# Nanobody design against an HTH luxR-type protein

The target is an HTH luxR-type domain-containing protein from an unclassified Saccharothrix.

Target sequence, possibly a single domain: MIAETAGTGSHENAPEDAKSPALSQREEQVLRHVARGLTHGQIARILGISQHTVDTYIKRIRTKMTLGNKAELTRAALEYEAALT

Starting nanobody, numbered sequentially rather than by an antibody scheme: QVQLVEYGGGSVQAGGYLRLSCVASGSLSKFVILGWYRQAPGKERELVASIIGRTFTAYADSVKGRFTISRDNAKNTVYLQMNSLKPEDTAVYYCAAEEGGGDRREYWGQGTQVTVSS

Computed backbone of the complex, before any changes:
């Protein structure tokens, strides 16, 4: 059964992670896949979660990193990925 | 272990300026996110400015156009230039750094007080 991590409180990236200023492990995974050009559906499939849950992680990333739009999200994702490699 | 230490806080009148420095005890190159946060009494800590990767910077709406984050890798230092200061900028300012990847460690300074009087 596919488990959604958003709002469950019993899985990785519990609700308190959403309030943390640092990216959670799941948020970082999602951001890195954005940098690789994957669609939200492709990311969901890779991570074994729903696209709705991916959309929730994207919203959290945008809030935590103060990203106002998709273009900023993409640029931030590319910079993040480049810094890791 | 990396330690972060903030400098440059103090008191200034509205309209003034301050420059905060955050000196790291080691290389900044391992950090994927460098940032400044602030916390006013009775409020939650909020992101003020960040550098993501090498060049991408992001700012809270309340400080855009007034604050500038920058880094000097040779000195292992992150800066926050704060211009046109307002009383609502009064807070303890914290430097933070985050390693990416598997470790996902974050480091925080002890904070430096900024007080802006009207």
């Amino acid at each position: 059964m596919i488990a959604e991590t958003a709002g469950t409180g019993s899985h990785e990236n519990a609700p308190e992670d959403a309030k943390s200023p640092a990216l959670s492990q799941r948020e970082e995974q999602v951001l890195r896949h954005v940098a690789r050009g994957l669609t939200h559906g492709q990311i969901a499939r890779i991570l074994g979660i729903s696209q709705h849950t991916v959309d929730t992680y994207i919203k959290r990333i945008r809030t935590k990193m103060t990203l106002g739009n998709k273009a900023e999200l993409t640029r931030a994702a590319l910079e993040y990925e480049a810094a890791l490699t | 272990q990396v330690q972060l230490v903030e400098y440059g806080g103090g008191s200034v009148q509205a309209g003034g300026y301050l420059r905060l420095s955050c000196v790291a005890s080691g290389s900044l190159s391992k950090f994927v996110i460098l940032g400044w946060y602030r916390q006013a009494p009775g409020k939650e800590r909020e992101l003020v400015a960040s550098i993501i990767g090498r060049t991408f910077t992001a700012y809270a709406d309340s400080v855009k156009g007034r604050f500038t984050i920058s880094r000097d890798n040779a000195k292992n230092t992150v800066y926050l230039q704060m211009n046109s200061l307002k009383p609502e900028d009064t807070a303890v300012y914290y430097c933070a750094a985050e390693e990416g990847g598997g470790d996902r460690r974050e480091y925080w300074g002890q904070g430096t007080q900024v007080t802006v009087s009207s």

All structures here are models, and every effect on binding is predicted from them, not measured.

## Ile52Val and Phe56Tyr

What happens when two CDR2 residues change in the starting binder, our first template? Ile52 rests against target Met65, Ala76 and Tyr80, while Phe56 lies on target Leu67, Glu72, Arg75, Ala76 and Glu79.

The result is a predicted loss, with no reliable placement of the binder. Removing a methyl group or adding a hydroxyl may spoil a close fit between helices, but the two effects cannot be separated.

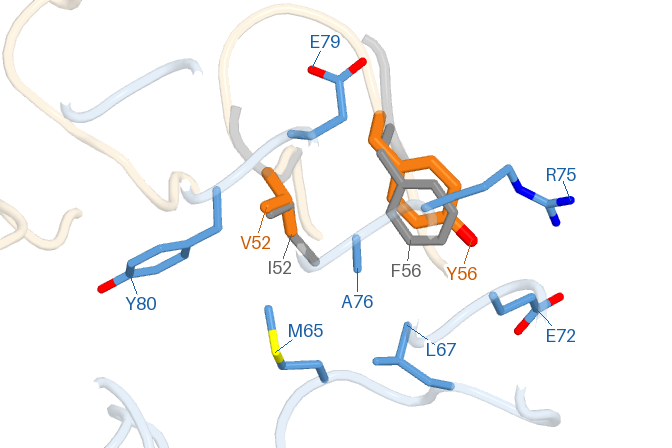
Ile52Val and Phe56Tyr overlaid on the template's pose near target Met65, Ala76 and Tyr80, with old side chains gray, new ones orange and target residues blue. Each close-up shows one of several predicted models, with close polar atoms joined by dashes; the description keeps to bonds found in a majority of the models.

## Ile33Leu and Arg104Tyr

How do replacements in CDR1 and CDR3 fare together? Binder Ile33 touches target Tyr80, and binder Arg104 contacts target Gln25 and hydrogen-bonds to the target's Leu23 backbone.

The modelled interface deteriorates, leaving the pose uncertain. Leucine's different branching or the removal of arginine's hydrogen-bonding group could be responsible.

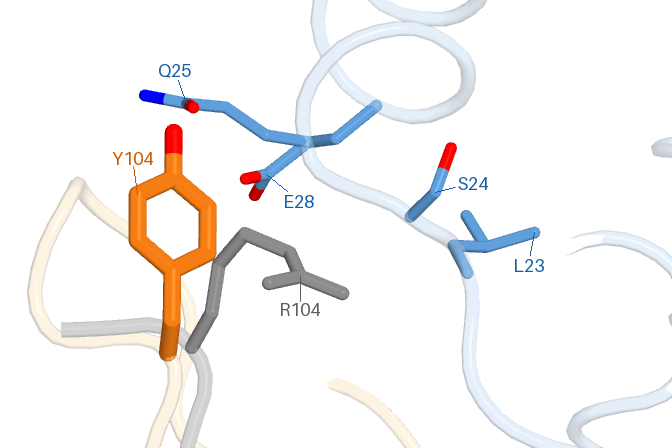
Arg104Tyr overlaid on the template's pose beside target Leu23, Ser24, Gln25 and Glu28.

## Gly100Tyr

What does an aromatic ring do at CDR3 position 100, where glycine only grazes target Glu28, Tyr80 and Leu84?

The replacement is computed to be unfavorable, and no dependable pose emerges. The loop may need glycine's flexibility or lack room for a ring.

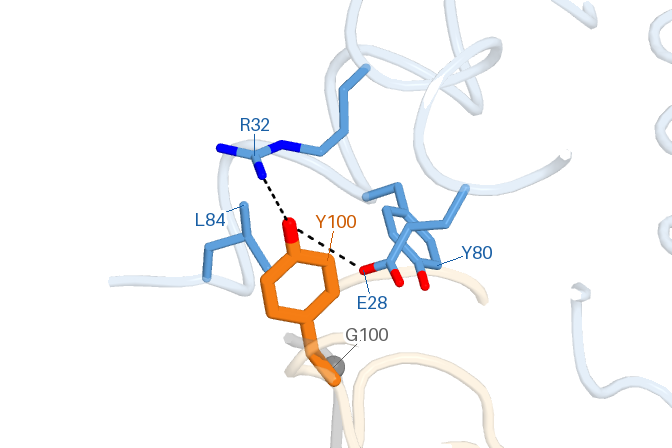
Gly100Tyr near target Glu28, Arg32, Tyr80 and Leu84.

## Ile33Val, Thr55Ser and Thr57Ala

What follows from trimming three side chains? In CDR1, Ile33 meets target Tyr80. In CDR2, Thr55 hydrogen-bonds to target Glu79 through both backbone and side chain, and Thr57 has no lasting contact.

The modelled interface improves, and this variant becomes the template. Val33 retains the Tyr80 contact, Ser55 keeps one bond to Glu79, and Ala57 stays free. Binder Leu47 now reaches target Thr66, and binder Glu106 hydrogen-bonds to target Ser20. Smaller residues may let the binder settle better, though no single replacement can take the credit.

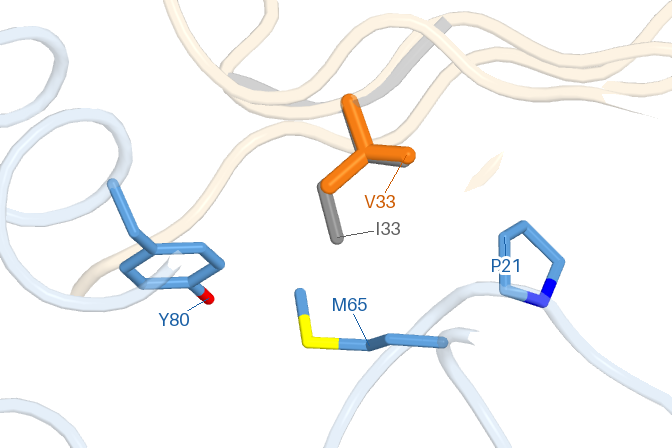
Ile33Val near target Pro21, Met65 and Tyr80, with the earlier binder overlaid on the new pose.

## Val33Ser

How does a small polar residue compare with binder Val33, which sits against target Tyr80?

It brings a predicted loss. Ser33 makes no persistent contact, the binder shifts, and its Leu47 leaves target Thr66. Valine's methyl groups probably suit the tyrosine ring better than a hydroxyl does.

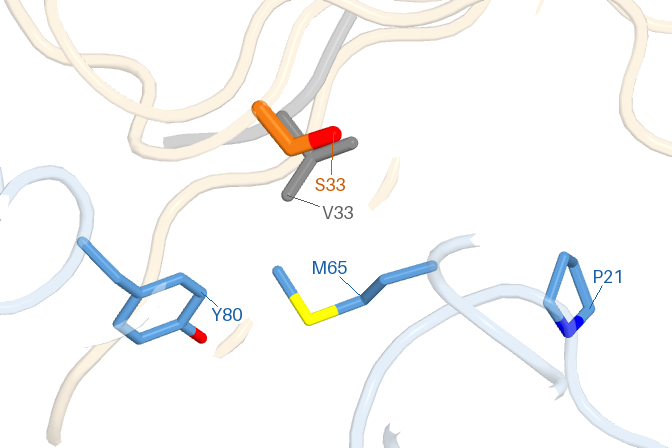
Val33Ser near target Pro21, Met65 and Tyr80.

## Val32Tyr, Gly53Asn and Gly100Leu

What if each CDR receives a larger residue? Binder Val32 nestles against target Tyr80, Ala83 and Leu84. Binder Gly53 skims target Glu79 and Ala83, and binder Gly100 skims target Glu28, Tyr80 and Leu84.

The predicted loss is large, and the binder cannot be placed with confidence. All three sites lie near one target helix, so crowding is plausible.

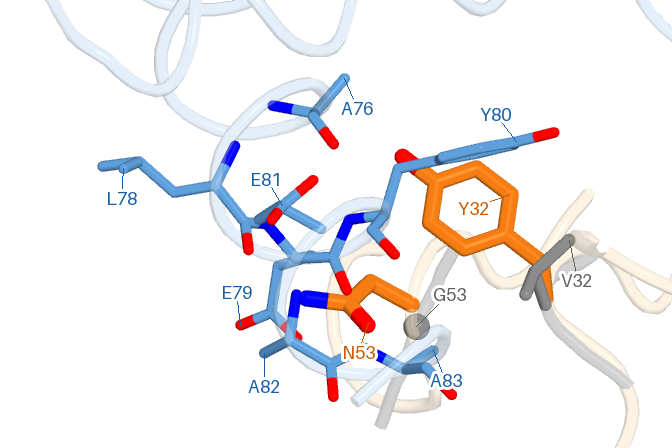
Val32Tyr and Gly53Asn overlaid on the template's pose beside target Glu79, Tyr80 and Ala83.

## Ile52Leu

Does it matter which isomer occupies binder position 52, where isoleucine contacts target Met65, Ala76 and Tyr80?

The modelled interface deteriorates sharply, with no trustworthy pose. Leucine matches isoleucine in size and hydrophobicity, so shape is the likely issue: this patch seems to prefer a branch next to the backbone, perhaps with isoleucine's full length too, given the earlier variant containing Val52.

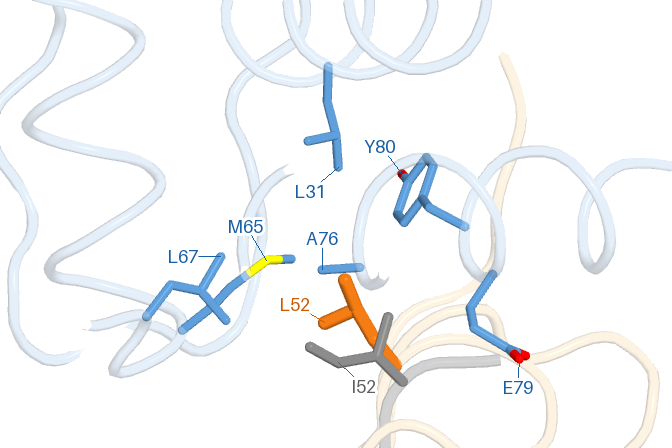
Ile52Leu among target Met65, Leu67, Ala76 and Tyr80.

## Val32Phe, Phe56Ile and Glu98Asp

What comes of adding one ring, removing another and shortening an acid? Binder Val32 touches target Tyr80, Ala83 and Leu84, and binder Phe56 covers the target patch from Leu67 to Glu79. In CDR3, Glu98 contacts target Ala22 and hydrogen-bonds to the target's Leu23 backbone.

The combination is computed to be strongly unfavorable, and its pose is unresolved. Excess bulk at 32, lost coverage at 56 or shorter reach at 98 could each contribute.

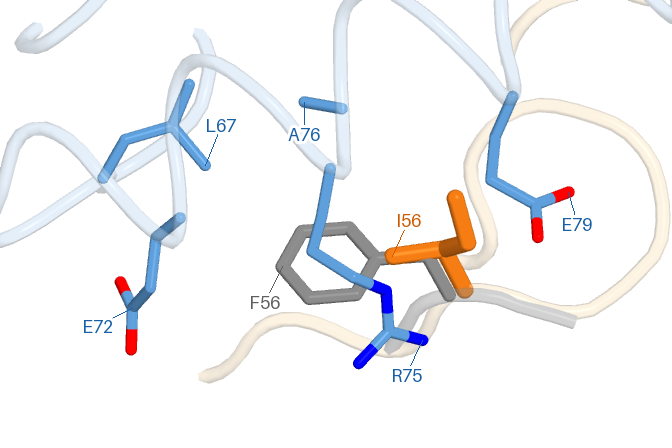
Phe56Ile overlaid on the template's pose by target Leu67, Glu72, Arg75, Ala76 and Glu79.

## Phe31Met and Ala58Pro

What happens at the interface's margins? Phe31 in CDR1 has no steady partner, while Ala58 in CDR2 only brushes target Met65, Thr66 and Leu67.

There is a predicted gain, and both replacements enter the template. Pro58 packs against target Leu67 and binder Ser55 gains a hydrogen bond to target Arg75, although binder Leu47 lets go of target Thr66. Proline may add nonpolar contact and stiffen CDR2. Met31 makes no lasting contact, but an indirect contribution remains possible.

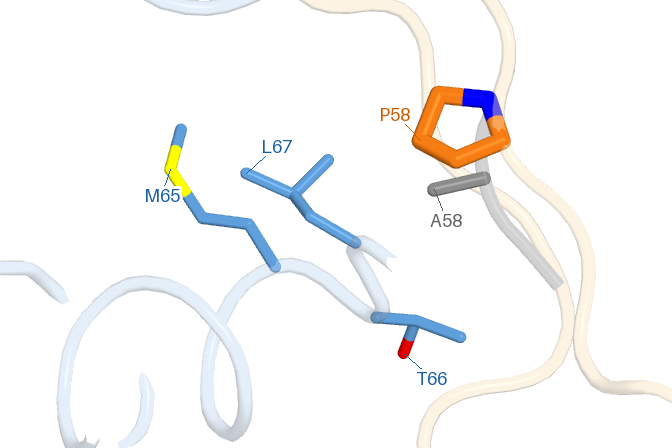
Ala58Pro beside target Met65, Thr66 and Leu67.

## Pro58Ser

How does serine compare with binder Pro58, which leans on target Leu67?

The modelled interface deteriorates. Ser58 hydrogen-bonds to the backbone of target Met65 and Thr66, but the Leu67 packing disappears, as does the bond from binder Ser55 to target Arg75. New hydrogen bonds must compete with water, and here they apparently do not repay the loss of proline's packing and rigidity.

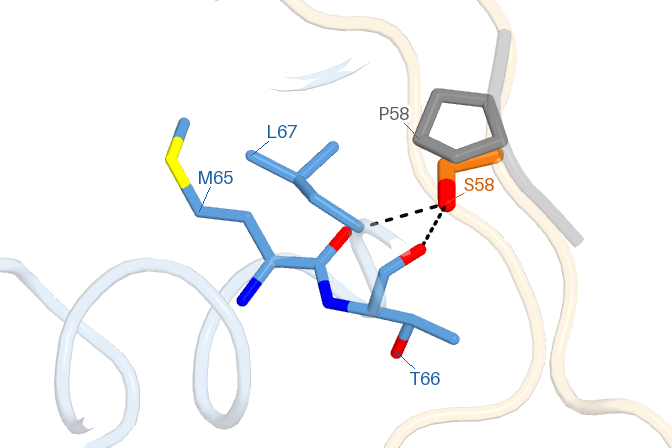
Pro58Ser beside target Met65, Thr66 and Leu67.

## Phe56Leu

What does leucine do in place of binder Phe56, whose ring spans target Leu67, Glu72, Arg75, Ala76 and Glu79?

A large predicted loss follows. Leu56 reaches only Arg75 and Ala76. Binder Pro58 slips from target Leu67 to Thr66, binder Leu47 leaves target Met65, and binder Glu106 loses its bond to target Ser20. A broad, flat ring probably anchors this region. The earlier variant containing Tyr56 hints that even an added hydroxyl may be unwelcome.

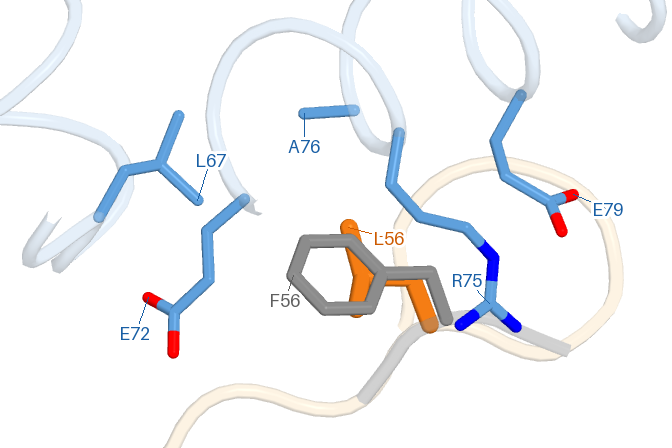
Phe56Leu against target Leu67, Glu72, Arg75, Ala76 and Glu79.

## Glu98Ala

What happens when binder Glu98, which touches target Ala22 and hydrogen-bonds to the target's Leu23 backbone, is cut back to alanine?

The modelled interface improves greatly, making this variant the template. The pose shifts, and Ala98 fits against target Pro21 and Ala22. Binder Val33 also reaches Pro21, while framework Tyr37 adds contacts with target Lys19 and Ser20. Removing a bulky, charged group from beside these nonpolar residues probably lets the target loop nestle closer, outweighing the lost hydrogen bond.

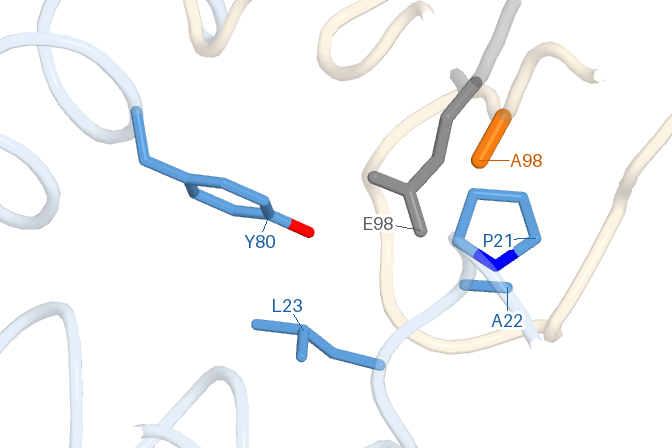
Glu98Ala near target Pro21, Ala22, Leu23 and Tyr80.

## Gly53Pro and Glu106Asp

How does a stiffer CDR2 combine with a shorter acid in CDR3? Binder Gly53 lightly touches target Glu79 and Ala83. Binder Glu106 hydrogen-bonds to target Ser20 and lies along Pro21 and Ala22.

The pair is computed to be strongly unfavorable. Pro53 remains a marginal contact, and Asp106 keeps Ser20 and Pro21 but misses Ala22. Binder Ser55 loses a hydrogen bond to target Glu79, while binder Ile52 and Leu47 gain contacts with target Glu79 and Thr66, respectively. Proline may distort CDR2, but these modest changes do not fully explain so large a loss.

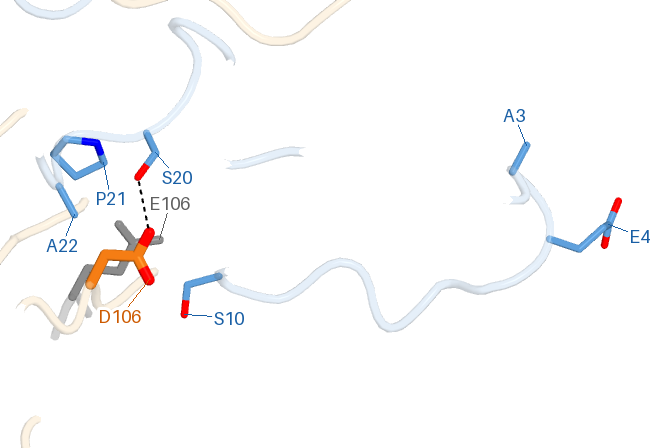
Glu106Asp beside target Ser20, Pro21 and Ala22.

## Phe56Leu, Gly100Pro and Gly102Arg

What happens when leucine at 56 accompanies two CDR3 replacements? Binder Phe56 covers its patch around target Arg75 and Ala76, binder Gly100 grazes target Glu28, Tyr80 and Leu84, and the backbone of binder Gly102 hydrogen-bonds to target Glu28.

The predicted loss is large. Pro100 packs against Tyr80 and Leu84, but Leu56 again holds only Arg75 and Ala76, and Arg102 finds no stable partner despite the nearby acid. Binder Val33, Tyr37 and Leu47 lose target Tyr80, Ser20 and Met65, respectively. Phe56Leu was costly alone, so the CDR3 effects remain unclear.

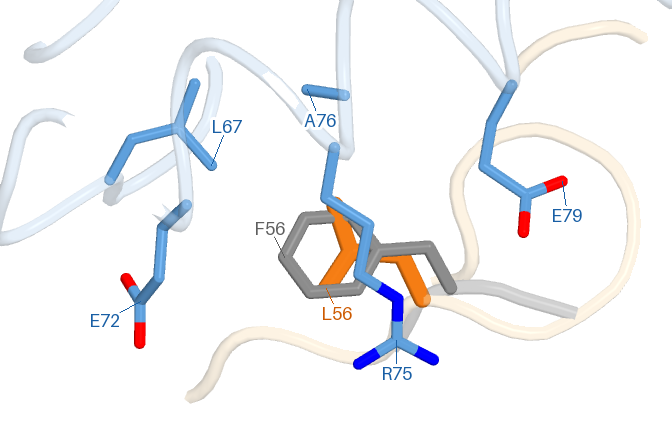
Phe56Leu against target Leu67, Glu72, Arg75, Ala76 and Glu79.

## Val32Tyr and Ala98Met

What do larger residues do at two small nonpolar sites? Binder Val32 contacts target Tyr80, Ala83 and Leu84, and binder Ala98 contacts target Pro21 and Ala22.

The modelled interface deteriorates markedly. Met98 keeps both partners, but the pose shifts, with Tyr32 touching target Leu23, Met65 and Tyr80 and hydrogen-bonding to the Leu23 backbone. Binder Val33 loses target Pro21 and Tyr80, and binder Tyr37 loses target Lys19. The added bulk seems to displace existing packing.

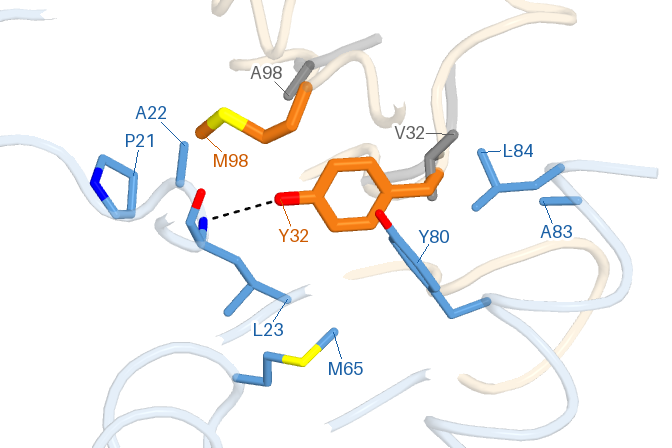
Val32Tyr and Ala98Met near target Pro21, Ala22, Leu23, Met65 and Tyr80.

## Ala96Pro and Gly101Tyr

How does CDR3 respond to proline and tyrosine? Binder Ala96 touches target Pro21, and the backbone of binder Gly101 hydrogen-bonds to target Glu28.

This variant is computed to be highly unfavorable, although both contacts survive. Binder Leu47 and Pro58 even reach target Thr66, and the backbone of binder Gly100 bonds to target Tyr80. However, binder Val33 and Tyr37 lose target Pro21 and Ser20, respectively. Backbone strain is possible, but the contacts offer only a partial explanation.

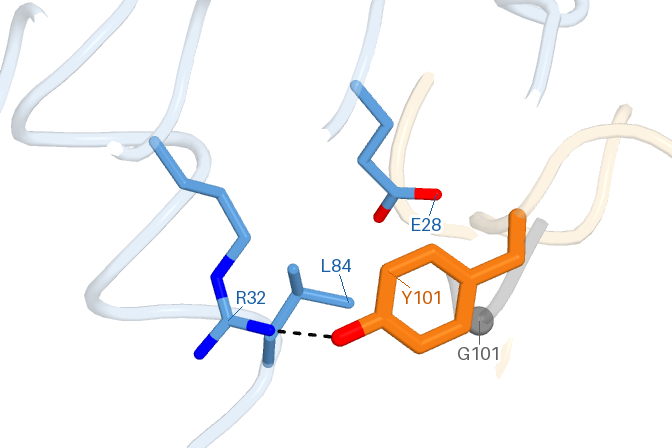
Gly101Tyr near target Glu28, Arg32 and Leu84.

## Gly53Asn, Phe56Gln and Gly101Leu

What if two glycines gain side chains and a ring becomes an amide? Binder Gly53 skims target Glu79 and Ala83, binder Phe56 covers the patch around target Ala76, and binder Gly101 bonds through its backbone to target Glu28.

The outcome is a large predicted loss with no settled pose. Losing the ring is a likely contributor, although either glycine replacement could also hurt.

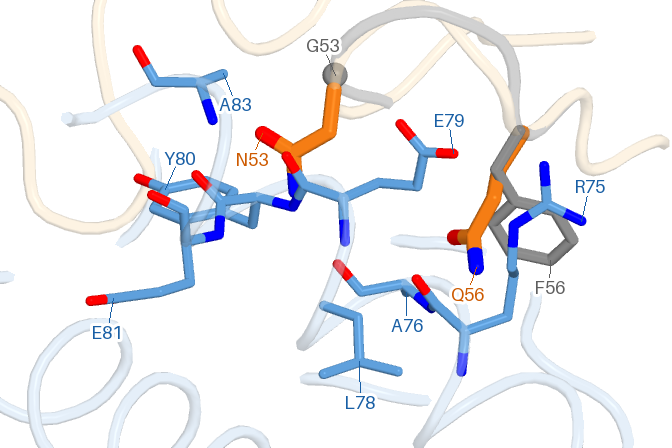
Phe56Gln and Gly53Asn overlaid on the template's pose near target Arg75, Ala76, Glu79 and Ala83.

## Ser50Thr

What does an extra methyl group do at CDR2 Ser50, which has no regular target contact?

The modelled interface is about equally good, so the template keeps serine. Thr50 just brushes target Met65, and binder Leu47 and Pro58 pick up target Thr66. These peripheral contacts seem to add little.

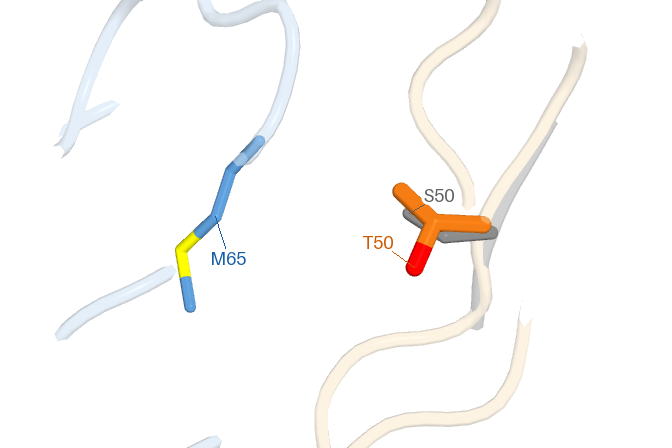
Ser50Thr near target Met65.

## What the predictions favor

The best design carries Phe31Met, Ile33Val, Thr55Ser, Thr57Ala, Ala58Pro and Glu98Ala. Its interface is confidently modelled and shows a large predicted gain over the start.

Final nanobody: QVQLVEYGGGSVQAGGYLRLSCVASGSLSKMVVLGWYRQAPGKERELVASIIGRSFAPYADSVKGRFTISRDNAKNTVYLQMNSLKPEDTAVYYCAAAEGGGDRREYWGQGTQVTVSS

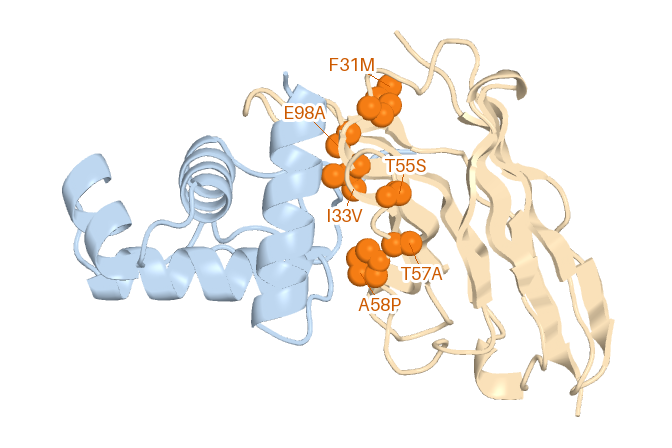
The final complex, with the target pale blue, the binder pale orange and side chains that differ from the start as orange spheres.

On the target's helical face, the predictions favor precisely shaped nonpolar side chains: binder Ile52 against Met65, Ala76 and Tyr80, Phe56 across the patch from Leu67 to Glu79, and compact valines at 32 and 33 against Tyr80. Binder Pro58 adds packing on target Leu67, while Ser55 hydrogen-bonds to target Arg75 and Glu79.

At the target loop from Lys19 to Ala22, they favor a small, uncharged residue at binder position 98. Binder Val33, Tyr37, Ala96, Glu106 and Trp108 also gather around target Pro21, and framework Glu44 forms a salt bridge with target Lys19. The backbones of binder Gly101 and Gly102 hydrogen-bond to target Glu28.

Single replacements argue against leucine at binder positions 52 and 56, serine at 33 and 58, and tyrosine at 100. Rings at 32 and replacements of glycines 53, 101 and 102 also accompany predicted losses, though only in combinations. Overall, the models favor a close fit over added bulk or extra hydrogen bonds.